The target is a sugar phosphate isomerase/epimerase from Desulfovibrio.

Target sequence: MAAPSFVIPGTVRENCALLRKSFPEVGLLLFETQACLDYGPGDLPGPGEFPELRFHAHLPLDLPWDAGLERIAAILAALLAKVAHLKPWGWVLHPPPPQMDLAKLAQVFARLGVDPADVLLENTREQDLAGIWEQAARAGFSVCLDLGHLLAYDQKDALALPGLWPRTRLLHLNAPGPGGRHESLARLDDQDRATLAAMLARFTPGGVVLLEVFDPARLEESLNVLAQSAGRILEHP

Starting nanobody, numbered sequentially along the chain: QLQLVESGGGLVQAGGSMRLSCAASRNLDDIMAGWHRQAPGKQRELVAKIGPDGQSYADSVKGRFTISRDNTKNTVYLQMNSLKVEDTAVYYCAAQDDERGLTYWGQGTQVTVSS

Folding the sequences together gives this model.
Amino acid sequence: MAAPSFVIPGTVRENCALLRKSFPEVGLLLFETQACLDYGPGDLPGPGEFPELRFHAHLPLDLPWDAGLERIAAILAALLAKVAHLKPWGWVLHPPPPQMDLAKLAQVFARLGVDPADVLLENTREQDLAGIWEQAARAGFSVCLDLGHLLAYDQKDALALPGLWPRTRLLHLNAPGPGGRHESLARLDDQDRATLAAMLARFTPGGVVLLEVFDPARLEESLNVLAQSAGRILEHP
Amino acid sequence: QLQLVESGGGLVQAGGSMRLSCAASRNLDDIMAGWHRQAPGKQRELVAKIGPDGQSYADSVKGRFTISRDNTKNTVYLQMNSLKVEDTAVYYCAAQDDERGLTYWGQGTQVTVSS
Repeated sequence: MAAPSFVIPGTVRENCALLRKSFPEVGLLLFETQACLDYGPGDLPGPGEFPELRFHAHLPLDLPWDAGLERIAAILAALLAKVAHLKPWGWVLHPPPPQMDLAKLAQVFARLGVDPADVLLENTREQDLAGIWEQAARAGFSVCLDLGHLLAYDQKDALALPGLWPRTRLLHLNAPGPGGRHESLARLDDQDRATLAAMLARFTPGGVVLLEVFDPARLEESLNVLAQSAGRILEHP
Repeated sequence: QLQLVESGGGLVQAGGSMRLSCAASRNLDDIMAGWHRQAPGKQRELVAKIGPDGQSYADSVKGRFTISRDNTKNTVYLQMNSLKVEDTAVYYCAAQDDERGLTYWGQGTQVTVSS
């Protein structure tokens, strides 16, 4: 179970200090490239500061794909170095434009010391994974499935992609809200809760669930809904 | 970009009151905002926050400090009553932007409480 690195108006370090009380893992939201490259001492947890926390990271939303893979590689190298002391096990990435050669992108990650299996492509508004899945699987990428995107953008067909579930290592759980806001799982109707339950039943043991909501009240509500969904699964073997 | 500008700091006697203001460059509706402070030689600490679901306070300021906001002026306030020498610090306004995964910070305003 993981929480995002922004649930209070503070630094990533201050958010981790709060979240470590209730979560074994934090997803580092590195959404804006330059702001994350500008992090200094005290913005992130120090080496060994929170030894019980595990980390994964979400790579930036503003990567300049049109500038080419060598520019992307330089940005990734700098970001990886910025958070190396936190030892993220996985890297969530919004897929590049569909014309991008994913085998070459996997080679970029490998040169940087990142196994492509630790890079998790996420379904987004722009890319539901279905069109790139064969290439992504051949390149050795893993998957992050976002429930809010599946529901908001009508992407449930992606759940049936051959070989998807053994490669799915992370779930982003949220309900879609107005203006693309991430709402508590309590906002899911019965049909959408059934989708959540089906995903949890298919999800590989040892995978990570991120409650992708950005305040403590929505986190608490979503934990309660998730606990009920897990209990329902156990009641119906 | 979100810009935050604090004002209202200065010198005050112990037992006195002071109100800090944080003017934002755009609407703060549905945004989590807060006040931090950093005393000399100490780590910065969150003292109050306000969001769509209400307010919360650090134990050291509960009952003495009140955070509020005026969305028509894009401004967050910290009303500080019953001030103690221990409240002497630089106070920073912060606002969370979850779409960008960032917290924006003001430059800070000095509060000095004299005995």

All structures and binding outcomes described here are computed predictions, and none has been measured.

## Mutant 1: L102I

Adding L102I to the binder should make binding weaker. In the starting design, which serves as the first reference, Leu102 of CDR3 rests against the target's Glu32 and Ala35. The isoleucine mutant cannot be placed reliably on the target, so its contacts are unknown. Isoleucine matches leucine in size but branches closer to the backbone, a shape that this part of the loop may accommodate poorly. Leu102 is retained.

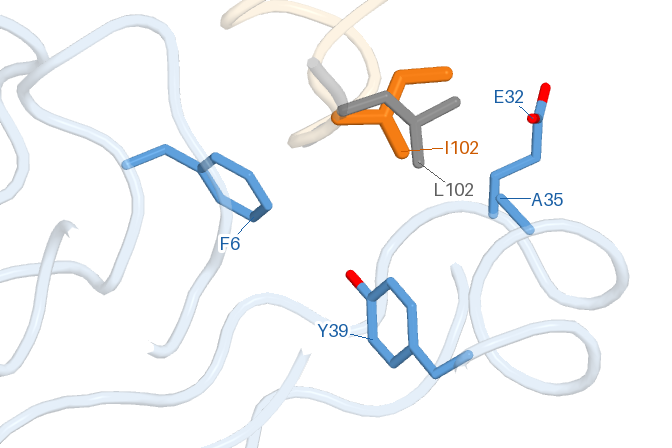
The L102I replacement, with the old side chain in gray, the new one in orange, and target residues Phe6, Glu32, Ala35 and Tyr39 in blue. Here and below, any dashes link polar atoms that lie close in one sampled model; the text counts only contacts that most of the models share.

## Mutant 2: A33V and D98E

For the mutant with A33V and D98E, the predicted affinity improves. In CDR1, alanine and valine at position 33 both just graze the target's Pro9. In CDR3, Glu98 keeps the contact that Asp98 makes with target Phe214 and adds a salt bridge to target Arg218. Elsewhere, target Arg181 loses its salt bridge to binder Asp30 and comes to lie against binder Pro52.

Glutamate is one methylene longer than aspartate, which probably brings its charge within reach of Arg218. Because the replacements are made together, however, neither can be credited with the gain. Both are carried into the new reference.

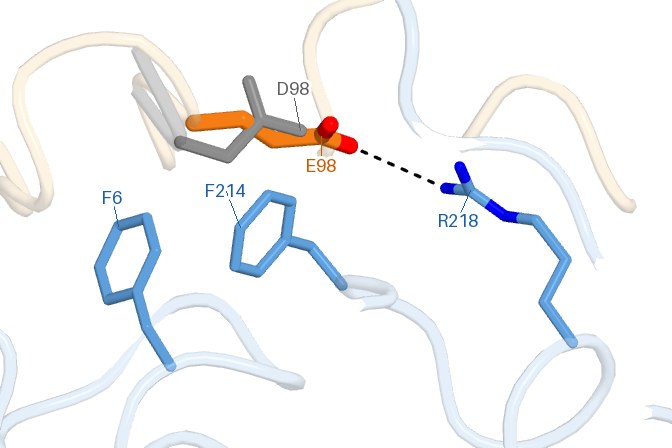
The D98E replacement, with target residues Phe6, Phe214 and Arg218.

## Mutant 3: R100V

Carrying R100V, the binder is predicted to bind worse than the reference. Arg100 in CDR3 lies against the target's Glu32 and forms a salt bridge with it. Valine still touches Glu32 but has no charge to pair with the carboxylate. The lost attraction is a plausible cause, at least in this version of the binder, and the reference is unchanged.

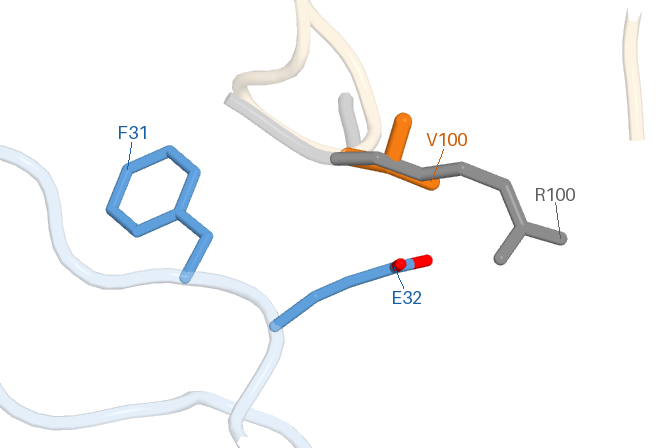
The R100V replacement, with target residues Phe31 and Glu32.

## Mutant 4: R100D

With R100D at the same position, predicted binding worsens greatly. The arginine that pairs with target Glu32 gives way to a short acidic side chain, and no dependable model of the complex emerges. If the loop stayed in place, aspartate would bring a negative charge near Glu32. Repulsion could therefore explain why this replacement costs more than neutral valine. Arg100 stays.

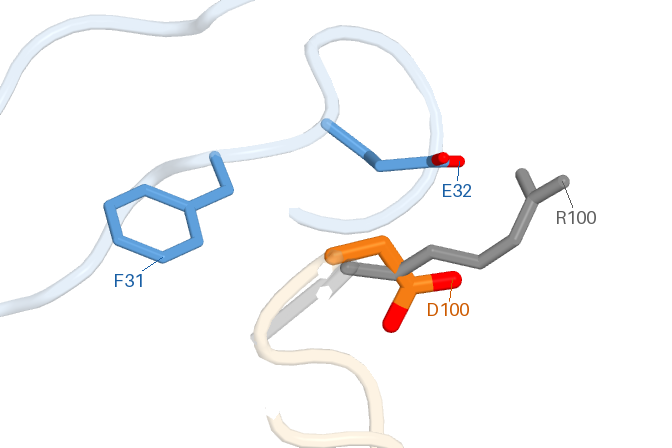
The R100D mutant laid onto the pose of the reference, with target residues Phe31 and Glu32.

## Mutant 5: G101A

Adding G101A to the binder should make binding much tighter. Gly101 in CDR3 has only glancing contact with the target's Phe6, Leu29, Phe31 and Tyr39. Alanine supplies a methyl group that settles against Phe6, Leu29 and Phe31.

This small addition appears to fill a hydrophobic space that glycine leaves empty. Alanine also restricts the backbone more than glycine does, which may lower the cost of ordering the loop. The mutant becomes the reference.

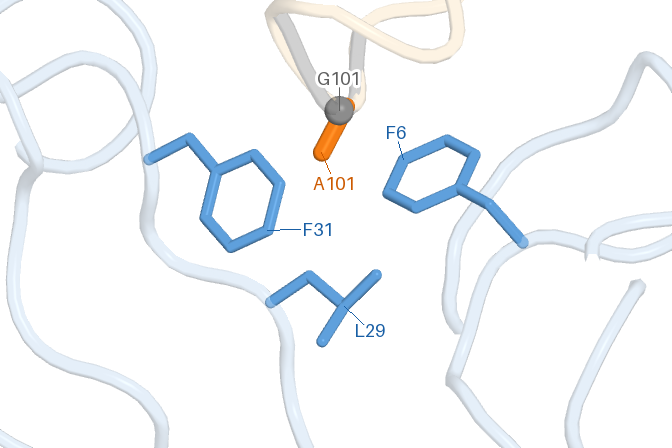
The G101A replacement, with target residues Phe6, Leu29 and Phe31.

## Mutant 6: E98V

For the E98V mutant, the computed affinity holds steady. Valine preserves this CDR3 position's contact with target Phe214 but gives up the salt bridge to target Arg218. Binder Leu102 also loses contact with target Ala35.

The salt bridge thus seems dispensable here, perhaps because a nonpolar side chain beside Phe214 compensates for it. This is further reason for caution in attributing the gain of mutant 2 to that bridge. The reference keeps Glu98.

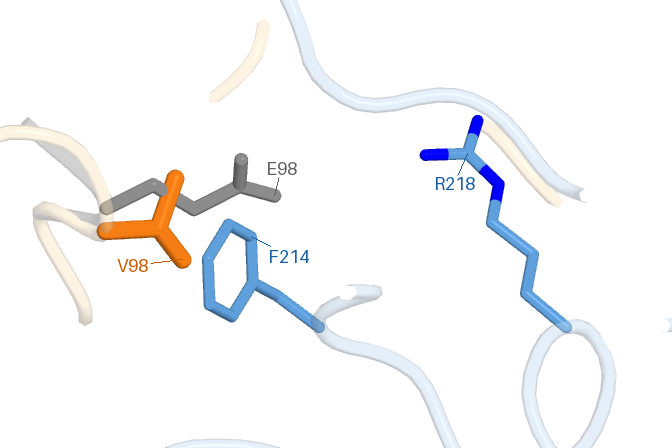
The E98V replacement, with target residues Phe214 and Arg218.

## Mutant 7: R100K

Carrying R100K, the binder is expected to bind like the reference. Lysine keeps the positive charge and still lies against target Glu32, although it does not reproduce arginine's salt bridge. The hydrogen bond from binder Gln96 to the backbone of target Phe6 also disappears. A nearby positive charge may be sufficient, or the salt bridge may matter less now that Ala101 is present. The replacement is not adopted.

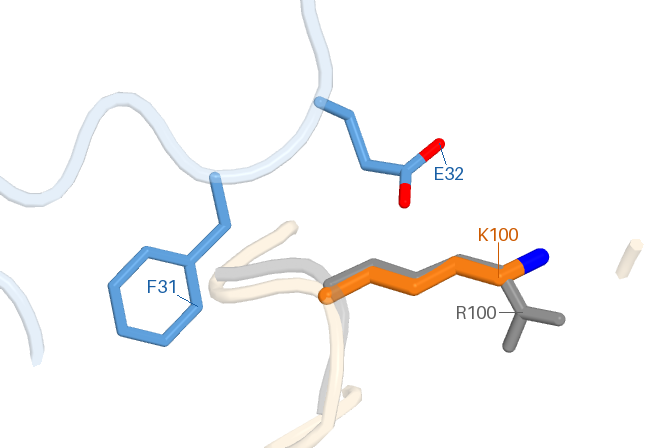
The R100K replacement, with target residues Phe31 and Glu32.

## Mutant 8: L102M

The predicted consequence of L102M is that binding worsens. Methionine meets the same target residues as leucine, Glu32 and Ala35, so the contacts do not explain the decline. One possibility is that the unbranched side chain gives up more freedom of movement on binding. Leu102 remains in the reference.

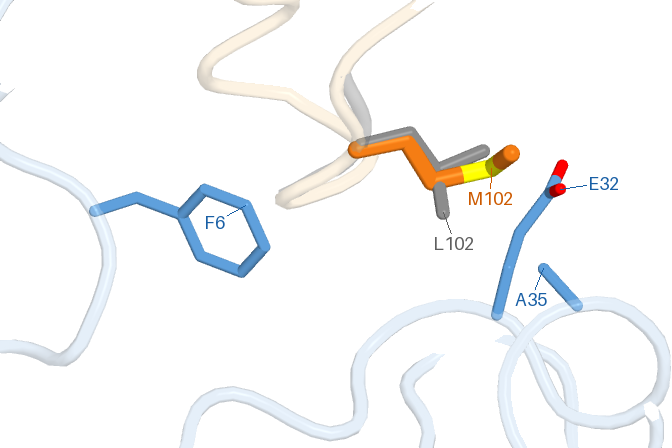
The L102M replacement, with target residues Phe6, Glu32 and Ala35.

## Mutant 9: G34N and L102F

Adding G34N and L102F to the binder should make binding far weaker. Asn34 in CDR1, like the glycine before it, scarcely reaches target Pro9. Phe102 loses leucine's contacts with target Glu32 and Ala35 and only brushes target Phe6.

The changes spread beyond these positions. Binder Met32 separates from target Pro9 and Asp215, and binder His36 loses its hydrogen bond to the Pro9 backbone, while binder Trp105 gains contact with Pro9. The added bulk may shift how the binder sits, but either replacement, or both, could be responsible. Neither is kept.

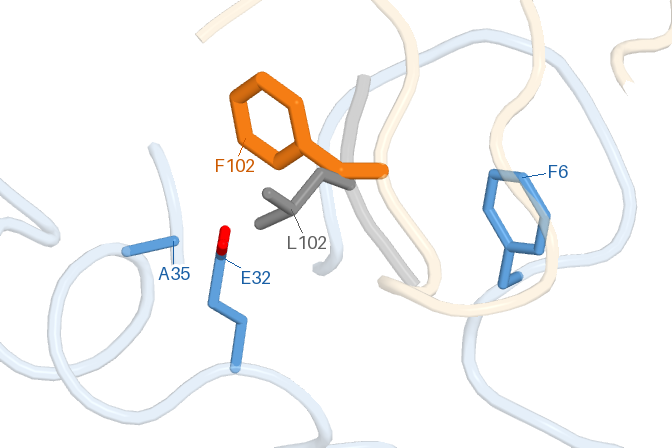
The L102F replacement, with target residues Phe6, Glu32 and Ala35.

## Mutant 10: Q96L

For the Q96L mutant, the modelled affinity improves. Gln96 in CDR3 touches the target's Phe6 and Pro9 and forms a hydrogen bond to the Phe6 backbone. Leucine cannot make that bond, but it lies along the target loop, touching Phe6, Val7, Ile8 and Pro9.

All of these target residues are nonpolar. Broader hydrophobic contact probably outweighs the hydrogen bond, whose net value can be small because the same groups bond to water before binding. Leu96 joins the reference.

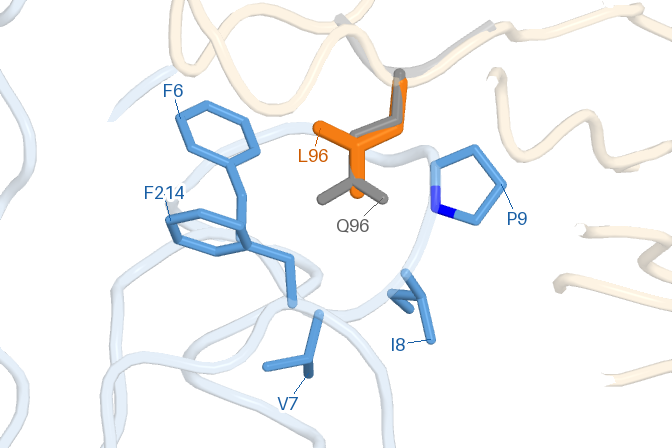
The Q96L replacement, with target residues Phe6, Val7, Ile8, Pro9 and Phe214.

## Mutant 11: R100V in a new background

Carrying R100V, the binder is now predicted to bind much like the reference. As in mutant 3, valine keeps contact with target Glu32 and loses the salt bridge, so the local contacts do not account for the different outcome. The binder has since acquired Ala101 and Leu96, whose packing may make it less dependent on the charge pair. The effect of a replacement can evidently vary with the surrounding sequence. Arg100 is retained.

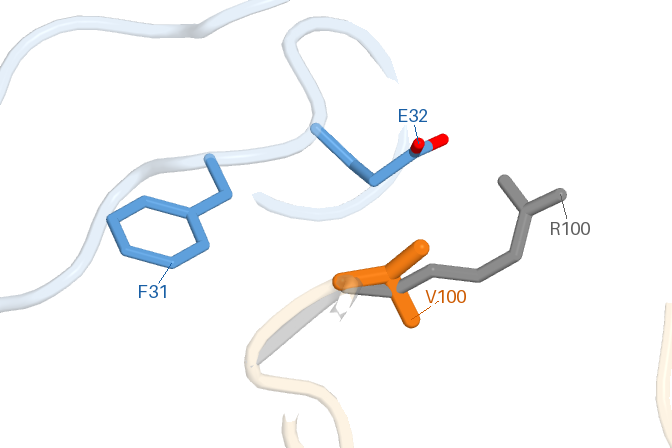
The R100V replacement, shown beside target residues Phe31 and Glu32.

## Mutant 12: P52E and L102R

When P52E and L102R are made together, predicted binding holds. In CDR2, Pro52 rests against target Arg181, whereas Glu52 forms a salt bridge with it but also approaches the negatively charged target Glu183. In CDR3, Arg102 maintains contact with target Ala35 and exchanges leucine's packing against target Glu32 for a salt bridge.

New charge pairs need not bring a net gain, since charged groups must shed water to form them. The two replacements could also have opposing effects, which this mutant alone cannot reveal. The reference is unchanged.

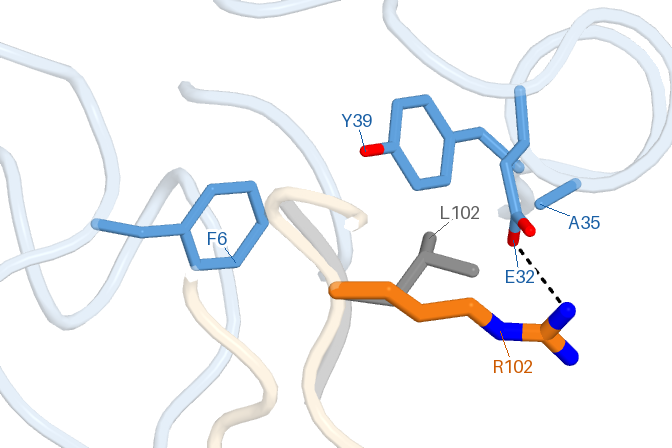
The L102R replacement, with target residues Phe6, Glu32, Ala35 and Tyr39.

## Mutant 13: M32S and L102F

Adding M32S and L102F to the binder should make binding weaker. Met32 in CDR1 lies against the target's Pro9 and Asp215, while the much shorter serine only skims Pro9. Phe102 keeps contact with target Ala35 but trades Glu32 for Tyr39 on the target.

Lost packing at position 32 and a poor fit of the ring at position 102 are both plausible causes. Phe102 also appears in mutant 9, but it is not isolated in either case. Both replacements are discarded.

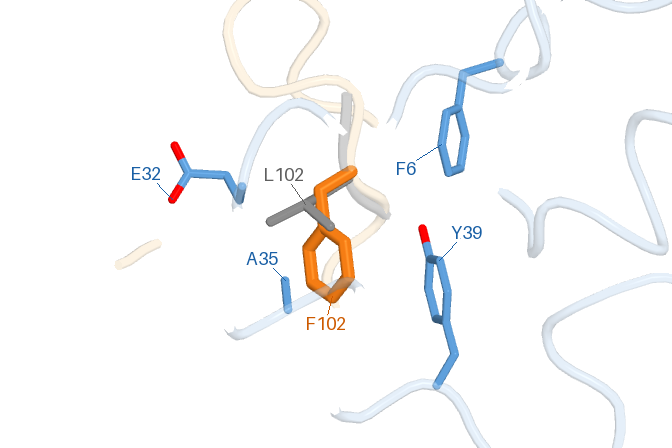
The L102F replacement, with target residues Phe6, Glu32, Ala35 and Tyr39.

## Mutant 14: P52E

For the P52E mutant, the predicted affinity holds steady. Like proline, Glu52 lies against target Arg181, and it adds a salt bridge to that residue. Its closeness to target Glu183 may cancel the benefit. Since P52E makes little difference alone, L102R in mutant 12 is probably close to neutral as well. Pro52 stays.

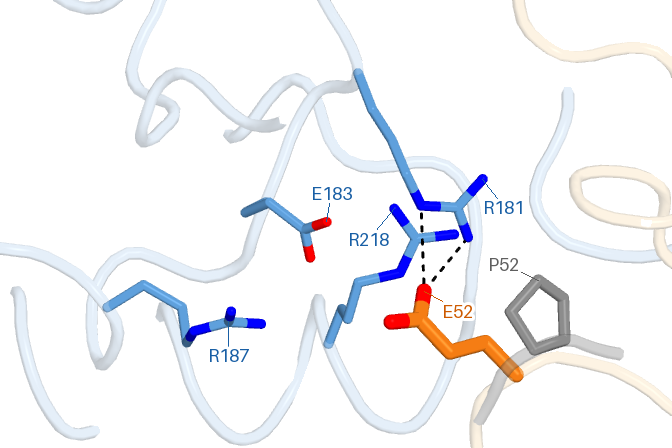
The P52E replacement, with target residues Arg181, Glu183, Arg187 and Arg218.

## The final design

The best design overall is mutant 10, which carries A33V, Q96L, D98E and G101A. It is predicted to bind far better than the starting nanobody, and its interface is modelled with confidence.

Final sequence: QLQLVESGGGLVQAGGSMRLSCAASRNLDDIMVGWHRQAPGKQRELVAKIGPDGQSYADSVKGRFTISRDNTKNTVYLQMNSLKVEDTAVYYCAALDEERALTYWGQGTQVTVSS

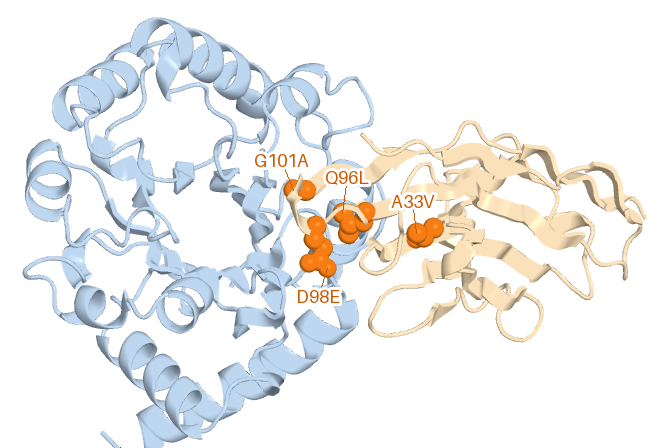
The whole final complex, with the target in pale blue, the binder in pale orange, and the side chains that differ from the start as orange spheres.

The predictions chiefly favor nonpolar side chains fitted to the target loop from Phe6 to Pro9 and to the neighboring Leu29 and Phe31. The clearest preferences are for alanine over glycine at binder position 101 and leucine over glutamine at 96. Binder Met32, Leu46, Lys49, Ala94, Thr103 and Trp105 add packing along target Ile8 to Thr11, while binder His36 and Thr103 form hydrogen bonds to the backbone of target Pro9 and Gly10, respectively. These supporting residues are not tested individually.

Charges complement the target around this core: binder Arg44 pairs with target Glu14, Asp53 with target Arg181 and Arg218, Glu98 with target Arg218, and Arg100 with target Glu32. Where tested, these pairings allow some latitude. Position 98 accepts glutamate or valine against target Phe214, and position 100 accepts lysine or valine in the better-packed backgrounds. Extra salt bridges from positions 52 and 102 bring no predicted gain.

At binder position 102, the predictions favor leucine over isoleucine or methionine, with arginine apparently tolerated. They argue against aspartate at 100, against valine there before the hydrophobic contacts are improved, and against Phe102 combined with either Asn34 or Ser32.